# Mutating a nanobody against a bacterial Mrr-like domain

The starting design is a 118-residue nanobody that sits against a largely helical surface of its target, a bacterial restriction system protein containing an Mrr-like N-terminal domain. All structures and effects described here are a model's predictions, plausible but unverified by experiment.

Target sequence: MPIPDYQTLMLPLLRLAGDAQEHRFRDAVEQLAVEFGISDEERSAMLPSGTAPLFDNRVGWARTYLKQAALIESRKRGVFRITPTGAELLSKNPSPLLSHNLSLP

Starting nanobody: EVQLVESGGGLVQPGGSLTLSCAASGSTFGIVQMAWYRQAPGKKRELVAGITSAGGTNYMDSVKGRFTISRDNAKNSVYLQMNSLRAEDTAVYYCAALVLGTYLTFYWGQGTLVTVSS

The two are predicted to dock like this:
Amino acid sequence: MPIPDYQTLMLPLLRLAGDAQEHRFRDAVEQLAVEFGISDEERSAMLPSGTAPLFDNRVGWARTYLKQAALIESRKRGVFRITPTGAELLSKNPSPLLSHNLSLP
Amino acid sequence: EVQLVESGGGLVQPGGSLTLSCAASGSTFGIVQMAWYRQAPGKKRELVAGITSAGGTNYMDSVKGRFTISRDNAKNSVYLQMNSLRAEDTAVYYCAALVLGTYLTFYWGQGTLVTVSS
Repeated sequence: MPIPDYQTLMLPLLRLAGDAQEHRFRDAVEQLAVEFGISDEERSAMLPSGTAPLFDNRVGWARTYLKQAALIESRKRGVFRITPTGAELLSKNPSPLLSHNLSLP
Repeated sequence: EVQLVESGGGLVQPGGSLTLSCAASGSTFGIVQMAWYRQAPGKKRELVAGITSAGGTNYMDSVKGRFTISRDNAKNSVYLQMNSLRAEDTAVYYCAALVLGTYLTFYWGQGTLVTVSS
């Protein structure tokens, strides 16, 4: 199973931040690896340059795009938090469990 | 399923101005942000300016005060007014749309070349 691209990782990463608490990037990478079932072998796969693990790099790009879209923010190195704009976006497309039942006609 | 069509690129002298336009069509209901990115030869694609559906804007530092992003919601279009152009602004400029559906997805245009040459 291929390692997910950054576009696939963007919404899961935003959802992870949806508790409005501060999150460490390295913790978010581990949580997403569990969510997507990334094996130890896949976690070890490196960029062609050899500078970083491929999965970590793709989560990093997902974070970069979310930050550039103003859906998350970072006040200090290595941490991030959802913005009011990001929280509003999640309320428009909540998890399937939140959106599927009795609150809709 | 969003299509983006850029226009307005070209050759301009330093200090000159250009306006880039981008029209979105197709399944545009879910567009939550539009943006301009650029890529110069040998460099990574970088964000130039973005605008949210609520009208919030953001700019890279080197273009603040010279570039202005704006949008026309009725036409699903975004514009980049580029003033006081410099040689380092030479790049292919890409329109991007961020769409919220089951996933959060970027759609990209084909790009329009801006060349600033004395």

Residues are numbered sequentially along each chain, not by an antibody scheme.

The nanobody's CDR3 covers a hydrophobic patch. Its Leu100 rests on target Leu11, Leu89 and Asn93, and its Leu104 on target Met10 and Leu11. Its Phe106 lies against target Met10 and Tyr65, with a backbone hydrogen bond to target Gln7.

In CDR1, Val32 meets target Leu89, while Gln33 contacts target Ala69 and hydrogen-bonds to its backbone. Asn58 of CDR2 bonds to the backbone of target Gln68. From the framework, Tyr37 and Trp108 lean on target Tyr65, Lys44 on target Trp61, and Leu47 on target Gln68.

Each mutant is built from, and compared with, the best design so far, called the parent.

## Leu100Tyr

Leu100 of CDR3 starts against target Leu11, Leu89 and Asn93. The Leu100Tyr mutant is predicted to gain affinity and becomes the parent. Tyrosine keeps both leucine contacts and reaches target Pro94, so its larger ring probably covers the patch more fully.

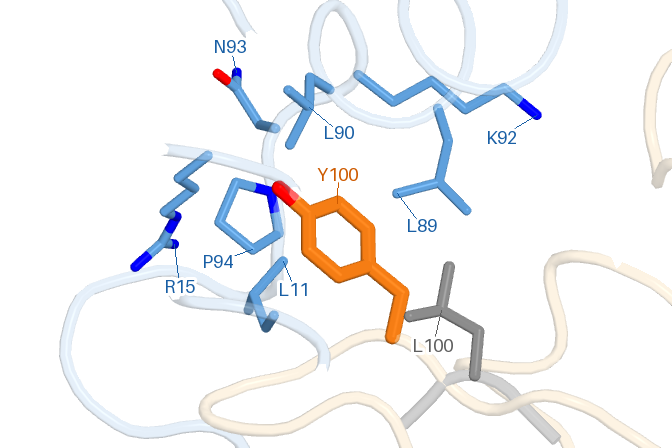
Leu100Tyr, with the old side chain gray, the new one orange, and target residues including Leu11, Leu89 and Pro94 blue. The close-ups each come from a single predicted structure, whose polar contacts are dashed; the text follows the consensus of the predictions, so the two can differ.

## Tyr100Lys

Lysine now replaces the tyrosine lying on target Leu11, Leu89 and Pro94. In predicted binding, this mutant is severely impaired, and Tyr100 stays. The model cannot place the nanobody reliably, plausibly because a charge is costly to bury among leucines.

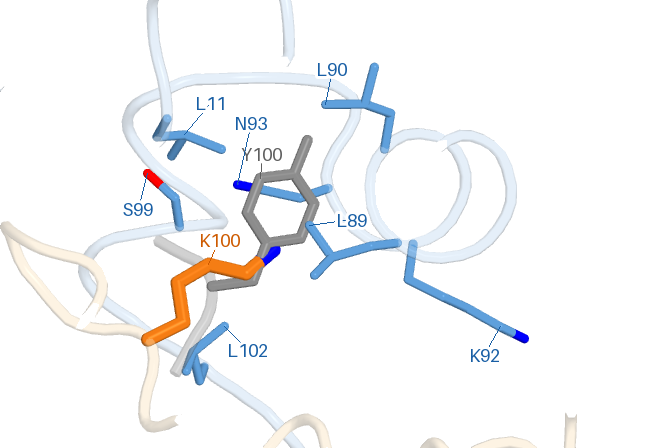
Tyr100Lys, with target Leu11, Leu89 and Lys92.

## Phe29Ser and Thr102Ala

Phe29 of CDR1 grazes target Ser95, and Thr102 of CDR3 grazes target Leu11 and Ser99. With Phe29Ser and Thr102Ala, the modelled nanobody binds about as well as the parent, and neither is kept. Ser29 has no stable contact, while Ala102 brushes target Leu11, Ser95 and Leu98. Both positions appear peripheral.

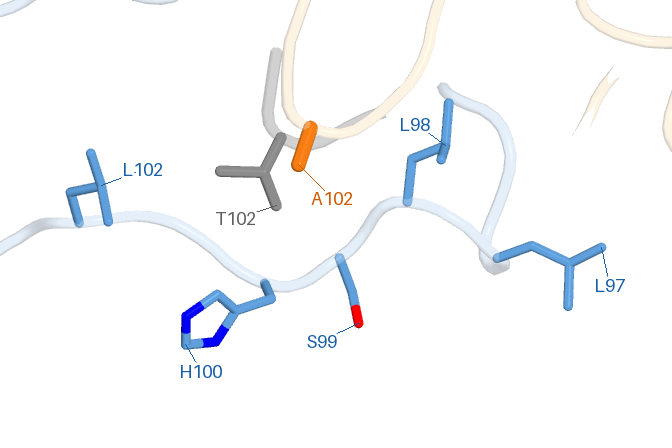
Thr102Ala, with target Leu98, Ser99 and His100.

## Leu98Tyr and Tyr100Met

This CDR3 pair changes Leu98, lightly touching target Met10 and Leu71, and Tyr100, seated on target Leu11, Leu89 and Pro94. The predicted consequence is greatly weakened binding, so the parent stands. No reliable pose emerges. Crowding at position 98 or loss of the ring at 100 could be responsible, but the pair cannot tell us which.

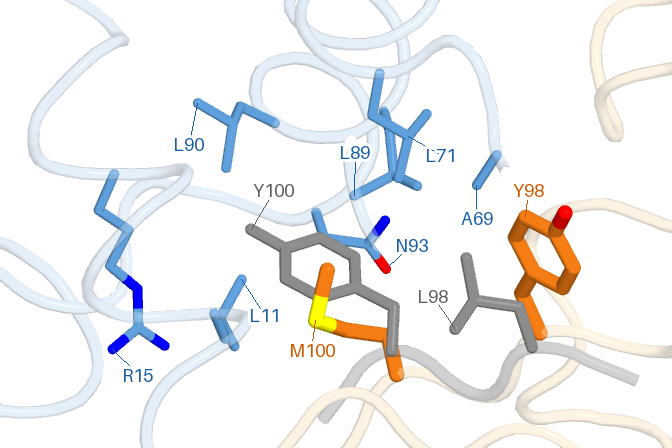
Leu98Tyr and Tyr100Met, with target Leu11, Leu71 and Leu89.

## Gln33Phe

In the current parent, Gln33 of CDR1 only skims target Ala69, Leu71 and Thr85. The Gln33Phe mutant is expected to gain affinity and is carried forward. Phenylalanine settles against target Gln68 and Ala69, and binder Trp108 gains a hydrogen bond to target Tyr6. A broad ring seems to suit this helix end better than a loosely held amide.

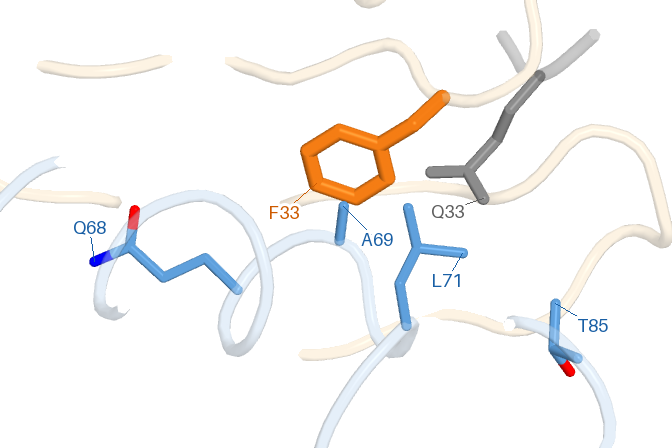
Gln33Phe, with target Gln68, Ala69, Leu71 and Thr85.

## Val99Ile

Val99 of CDR3 makes no lasting contact with the target. Computed binding is essentially unchanged by Val99Ile, and valine stays. Isoleucine finds no partner either, so its extra carbon probably has nothing to cover.

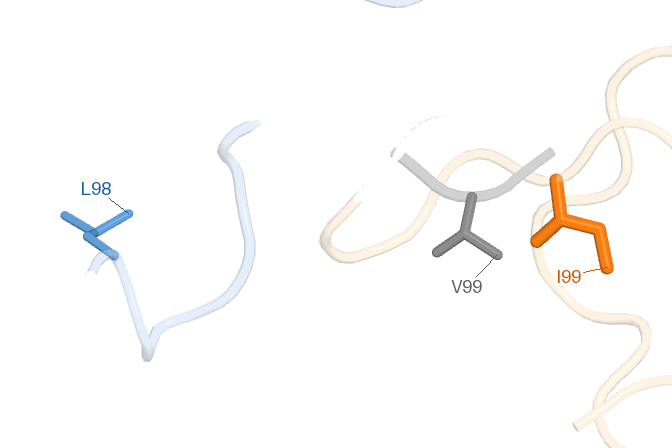
Val99Ile, with target Leu98.

## Phe106Asp

Phe106 of CDR3 lies on target Met10 and Tyr65, its backbone bonded to target Gln7. Phe106Asp behaves in the model as a badly compromised binder and is dropped. Its pose is uncertain. Aspartate likely gives up nonpolar packing while bringing a charge to a surface that cannot compensate for it.

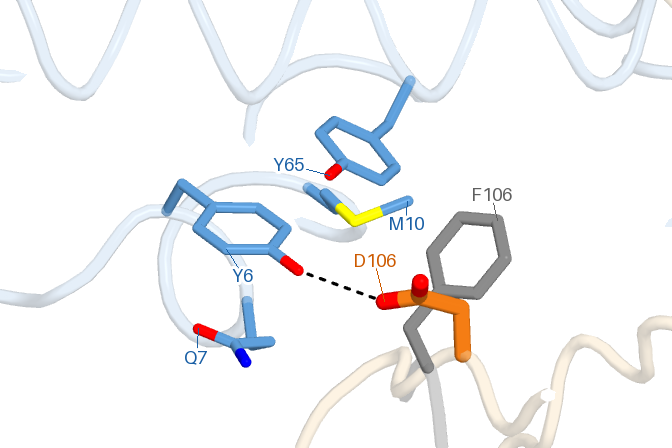
Phe106Asp, with target Gln7, Met10 and Tyr65.

## Asn58Leu

Asn58 of CDR2 hydrogen-bonds to the backbone of target Gln68. The expected consequence of Asn58Leu is weakened binding, so asparagine remains. Leucine only brushes that glutamine. It is similar in size to asparagine but its side chain cannot hydrogen-bond, which probably explains the loss.

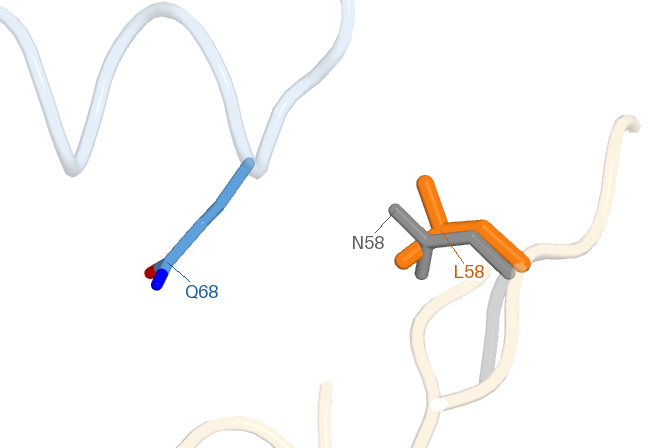
Asn58Leu, with target Gln68.

## Phe33Gly

Glycine replaces the CDR1 ring resting on target Gln68 and Ala69. This mutant is predicted to lose much of its affinity and is set aside. Position 33 no longer holds the target, and binder Asn58 loses its bond to target Gln68. The ring may therefore also steady a neighbouring contact.

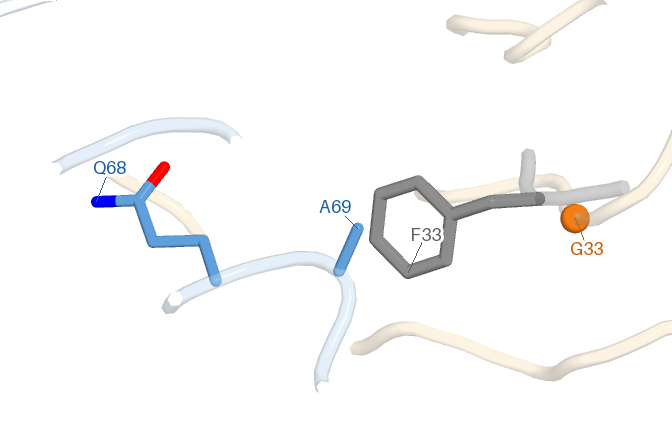
Phe33Gly, with target Gln68 and Ala69.

## Tyr103His

Tyr103 of CDR3 leans on the target's Leu104. Modelled binding is about the same with Tyr103His, and the parent is retained. Histidine gives up that packing and just reaches target Leu11, suggesting that the tyrosine's contact is worth little.

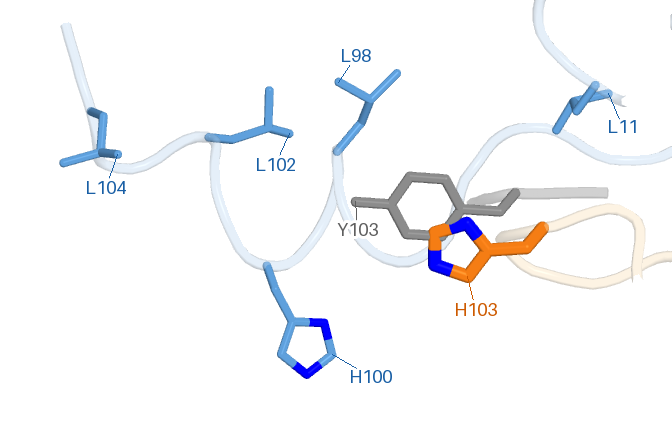
Tyr103His, with target Leu11 and Leu104.

## Tyr107Leu

Tyr107 of CDR3 makes glancing contact with the target's Leu98. Tyr107Leu behaves as a binder roughly equivalent to the parent in the prediction and is not adopted. Leucine has no persistent contact. Binder Asn58 also loses its bond to target Gln68, and binder Phe106 its packing on target Met10. The contacts do not explain why these losses are tolerated.

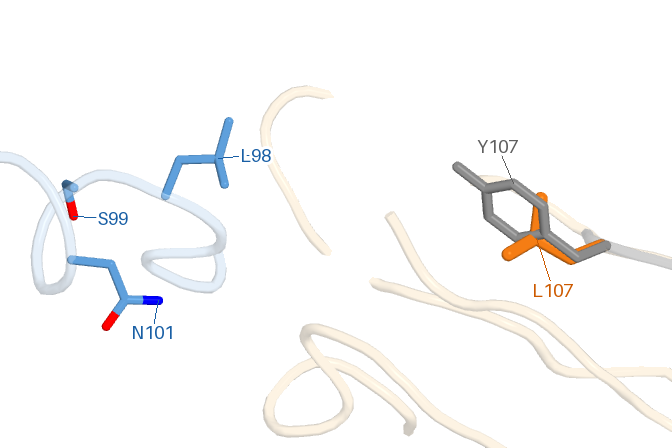
Tyr107Leu, with target Leu98, Ser99 and Asn101.

## Leu104Ala and Thr105Val

In CDR3, Leu104 sits on target Met10 and Leu11, while Thr105 skims target Gln7 and Leu102. The computed consequence of Leu104Ala with Thr105Val is much weaker binding, and both are discarded. No dependable pose is found. Lost leucine packing is a plausible cause, though the mutations are not separated here.

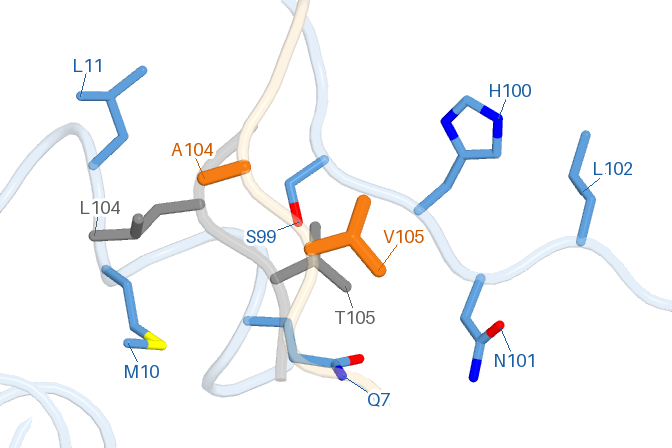
Leu104Ala and Thr105Val, with target Gln7, Met10 and Leu11.

## Phe33Leu

Leucine takes the place of the CDR1 phenylalanine on target Gln68 and Ala69. The mutant is expected to lose affinity sharply, so Phe33 stays. Leucine holds only Ala69, and the nanobody shifts, losing the bonds from its Asn58 to target Gln68 and its Trp108 to target Tyr6. Hydrophobicity alone seems insufficient, and the ring's reach and flat shape probably matter.

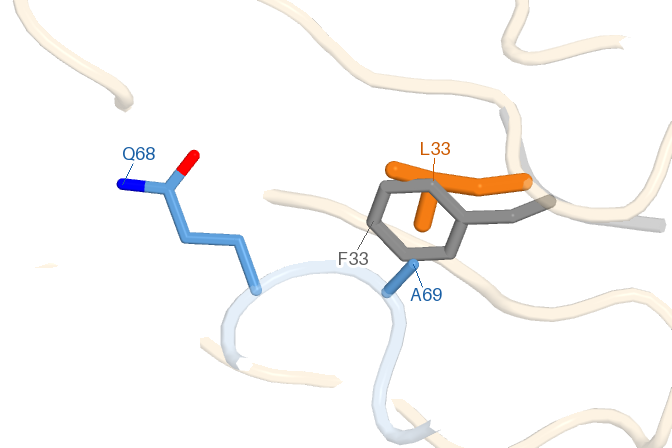
Phe33Leu, with target Gln68 and Ala69.

## Gly30Leu

Gly30 of CDR1 scarcely reaches target Ser95. In predicted binding, Gly30Leu is little changed, and glycine is kept. Leucine grazes target Leu89 and Lys92, apparently too lightly to matter.

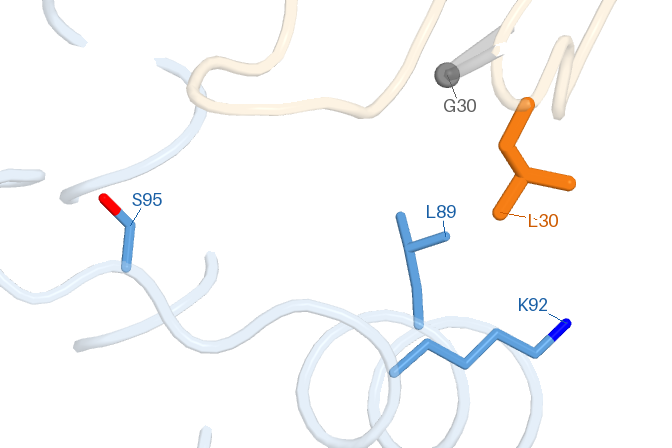
Gly30Leu, with target Leu89, Lys92 and Ser95.

## Leu104Val

This mutation shortens the CDR3 leucine that covers target Met10 and Leu11. Leu104Val is modelled as a heavily compromised binder and is not kept. Valine still meets both residues, but binder Phe106 loses its packing on target Met10. The shorter, beta-branched side chain may disturb how the loop fits the helix.

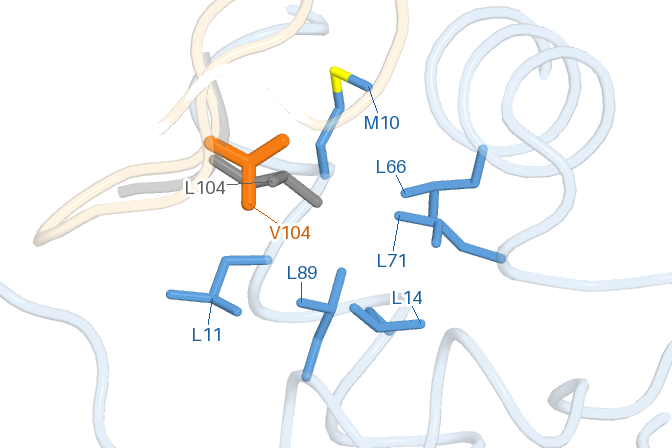
Leu104Val, with target Met10, Leu11 and Leu14.

## Leu98Ile

In this parent, Leu98 of CDR3 rests against target Met10. The predicted consequence of Leu98Ile is weakened binding, and leucine remains. Isoleucine only skims target Met10, Tyr65 and Ala69. Since the two residues are isomers, the position of the branch is the likely cause.

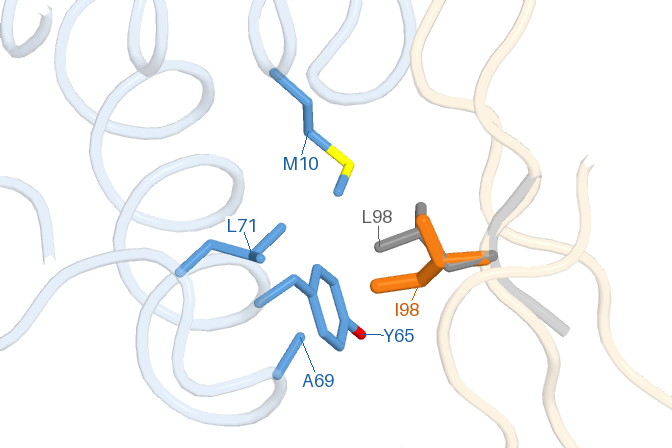
Leu98Ile, with target Met10, Tyr65 and Ala69.

## Tyr103Asp and Thr105His

In CDR3, Tyr103 lies on the target's Leu104, and Thr105 lightly touches target Gln7 and Leu102. The mutant with Tyr103Asp and Thr105His is predicted to gain affinity and becomes the parent. Aspartate brushes target Gln7 and Leu11, while histidine packs against that same Gln7. Closer contact with the glutamine may help, but neither mutation can be credited alone.

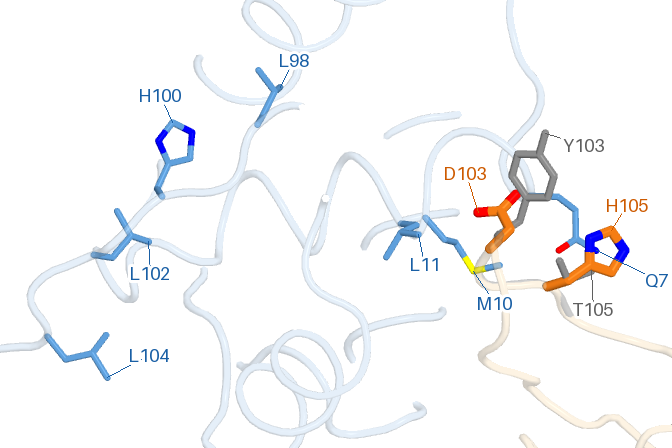
Tyr103Asp and Thr105His, with target Gln7, Leu11 and Leu104.

## Phe106Met

Phe106 of CDR3 contacts target Met10 and Tyr65 and bonds through its backbone to target Gln7. Computed binding is improved by Phe106Met, which is carried forward. Methionine keeps the Gln7 bond and Tyr65 contact, though not the packing on Met10, and binder Tyr37 now rests on target Gln68. A flexible, still nonpolar side chain may let the framework settle closer.

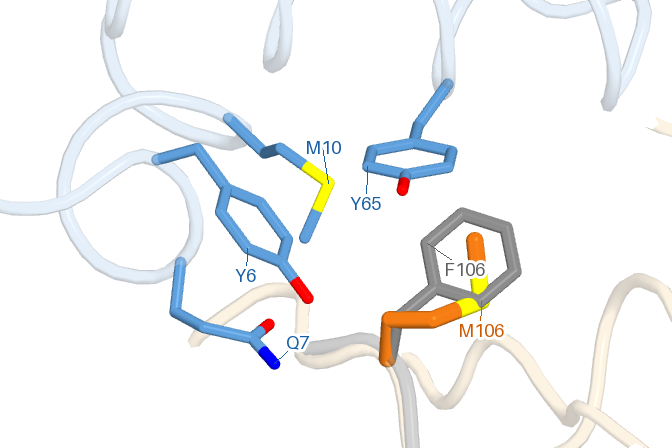
Phe106Met, with the old binder laid onto the new pose beside target Gln7, Met10 and Tyr65.

## Ser27Arg

Ser27 of CDR1 has no stable contact with the target. Ser27Arg behaves much like the parent in modelled binding, and serine stays. Arginine also fails to engage the target and probably remains in solvent.

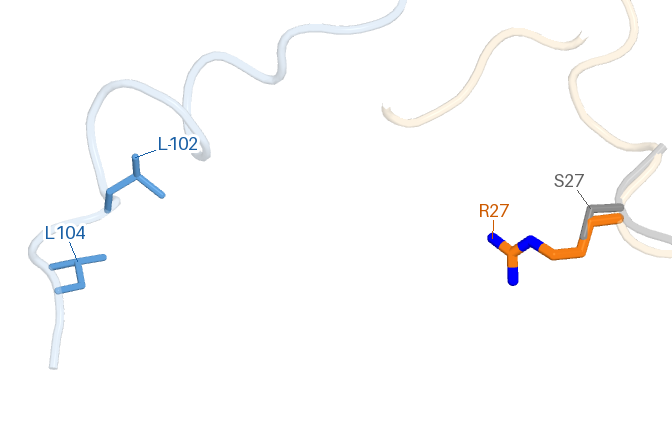
Ser27Arg, with target Leu102 and Leu104.

## The resulting design

The best design combines Gln33Phe, Leu100Tyr, Tyr103Asp, Thr105His and Phe106Met. It is predicted to bind far better than the starting nanobody, and its interface is modelled with confidence.

Final nanobody: EVQLVESGGGLVQPGGSLTLSCAASGSTFGIVFMAWYRQAPGKKRELVAGITSAGGTNYMDSVKGRFTISRDNAKNSVYLQMNSLRAEDTAVYYCAALVYGTDLHMYWGQGTLVTVSS

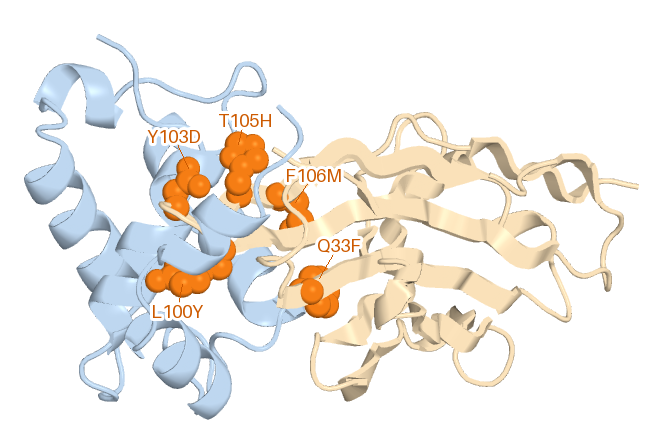
The final complex, with the target pale blue, the binder pale orange, and side chains that differ from the start as orange spheres.

## What this target wants from a binder

The predictions favor closely fitted, uncharged side chains over target Met10, Leu11 and Leu89. That means leucines at binder positions 98 and 104 and tyrosine at 100, which in the final complex also hydrogen-bonds to the backbone of target Lys92.

Around target Gln68 and Ala69, they favor a phenylalanine ring at binder position 33 and a hydrogen-bonding asparagine at 58. Framework Tyr37 and Leu47 both rest on that glutamine, with Tyr37 adding a hydrogen bond.

Near target Tyr6, Gln7 and Tyr65, the preferred arrangement is a flexible, nonpolar methionine at binder position 106, supported by framework Trp108. Binder His105 and Asp103 are favored as a pair.

The predictions argue against lysine at binder position 100 or aspartate at 106, glycine or leucine at 33, beta-branched replacements at 98 or 104, and leucine at 58. The changes tried at peripheral positions 27, 29, 30, 99, 102 and 107 make little predicted difference, whereas at the centre of the interface even a conservative change of shape can be costly.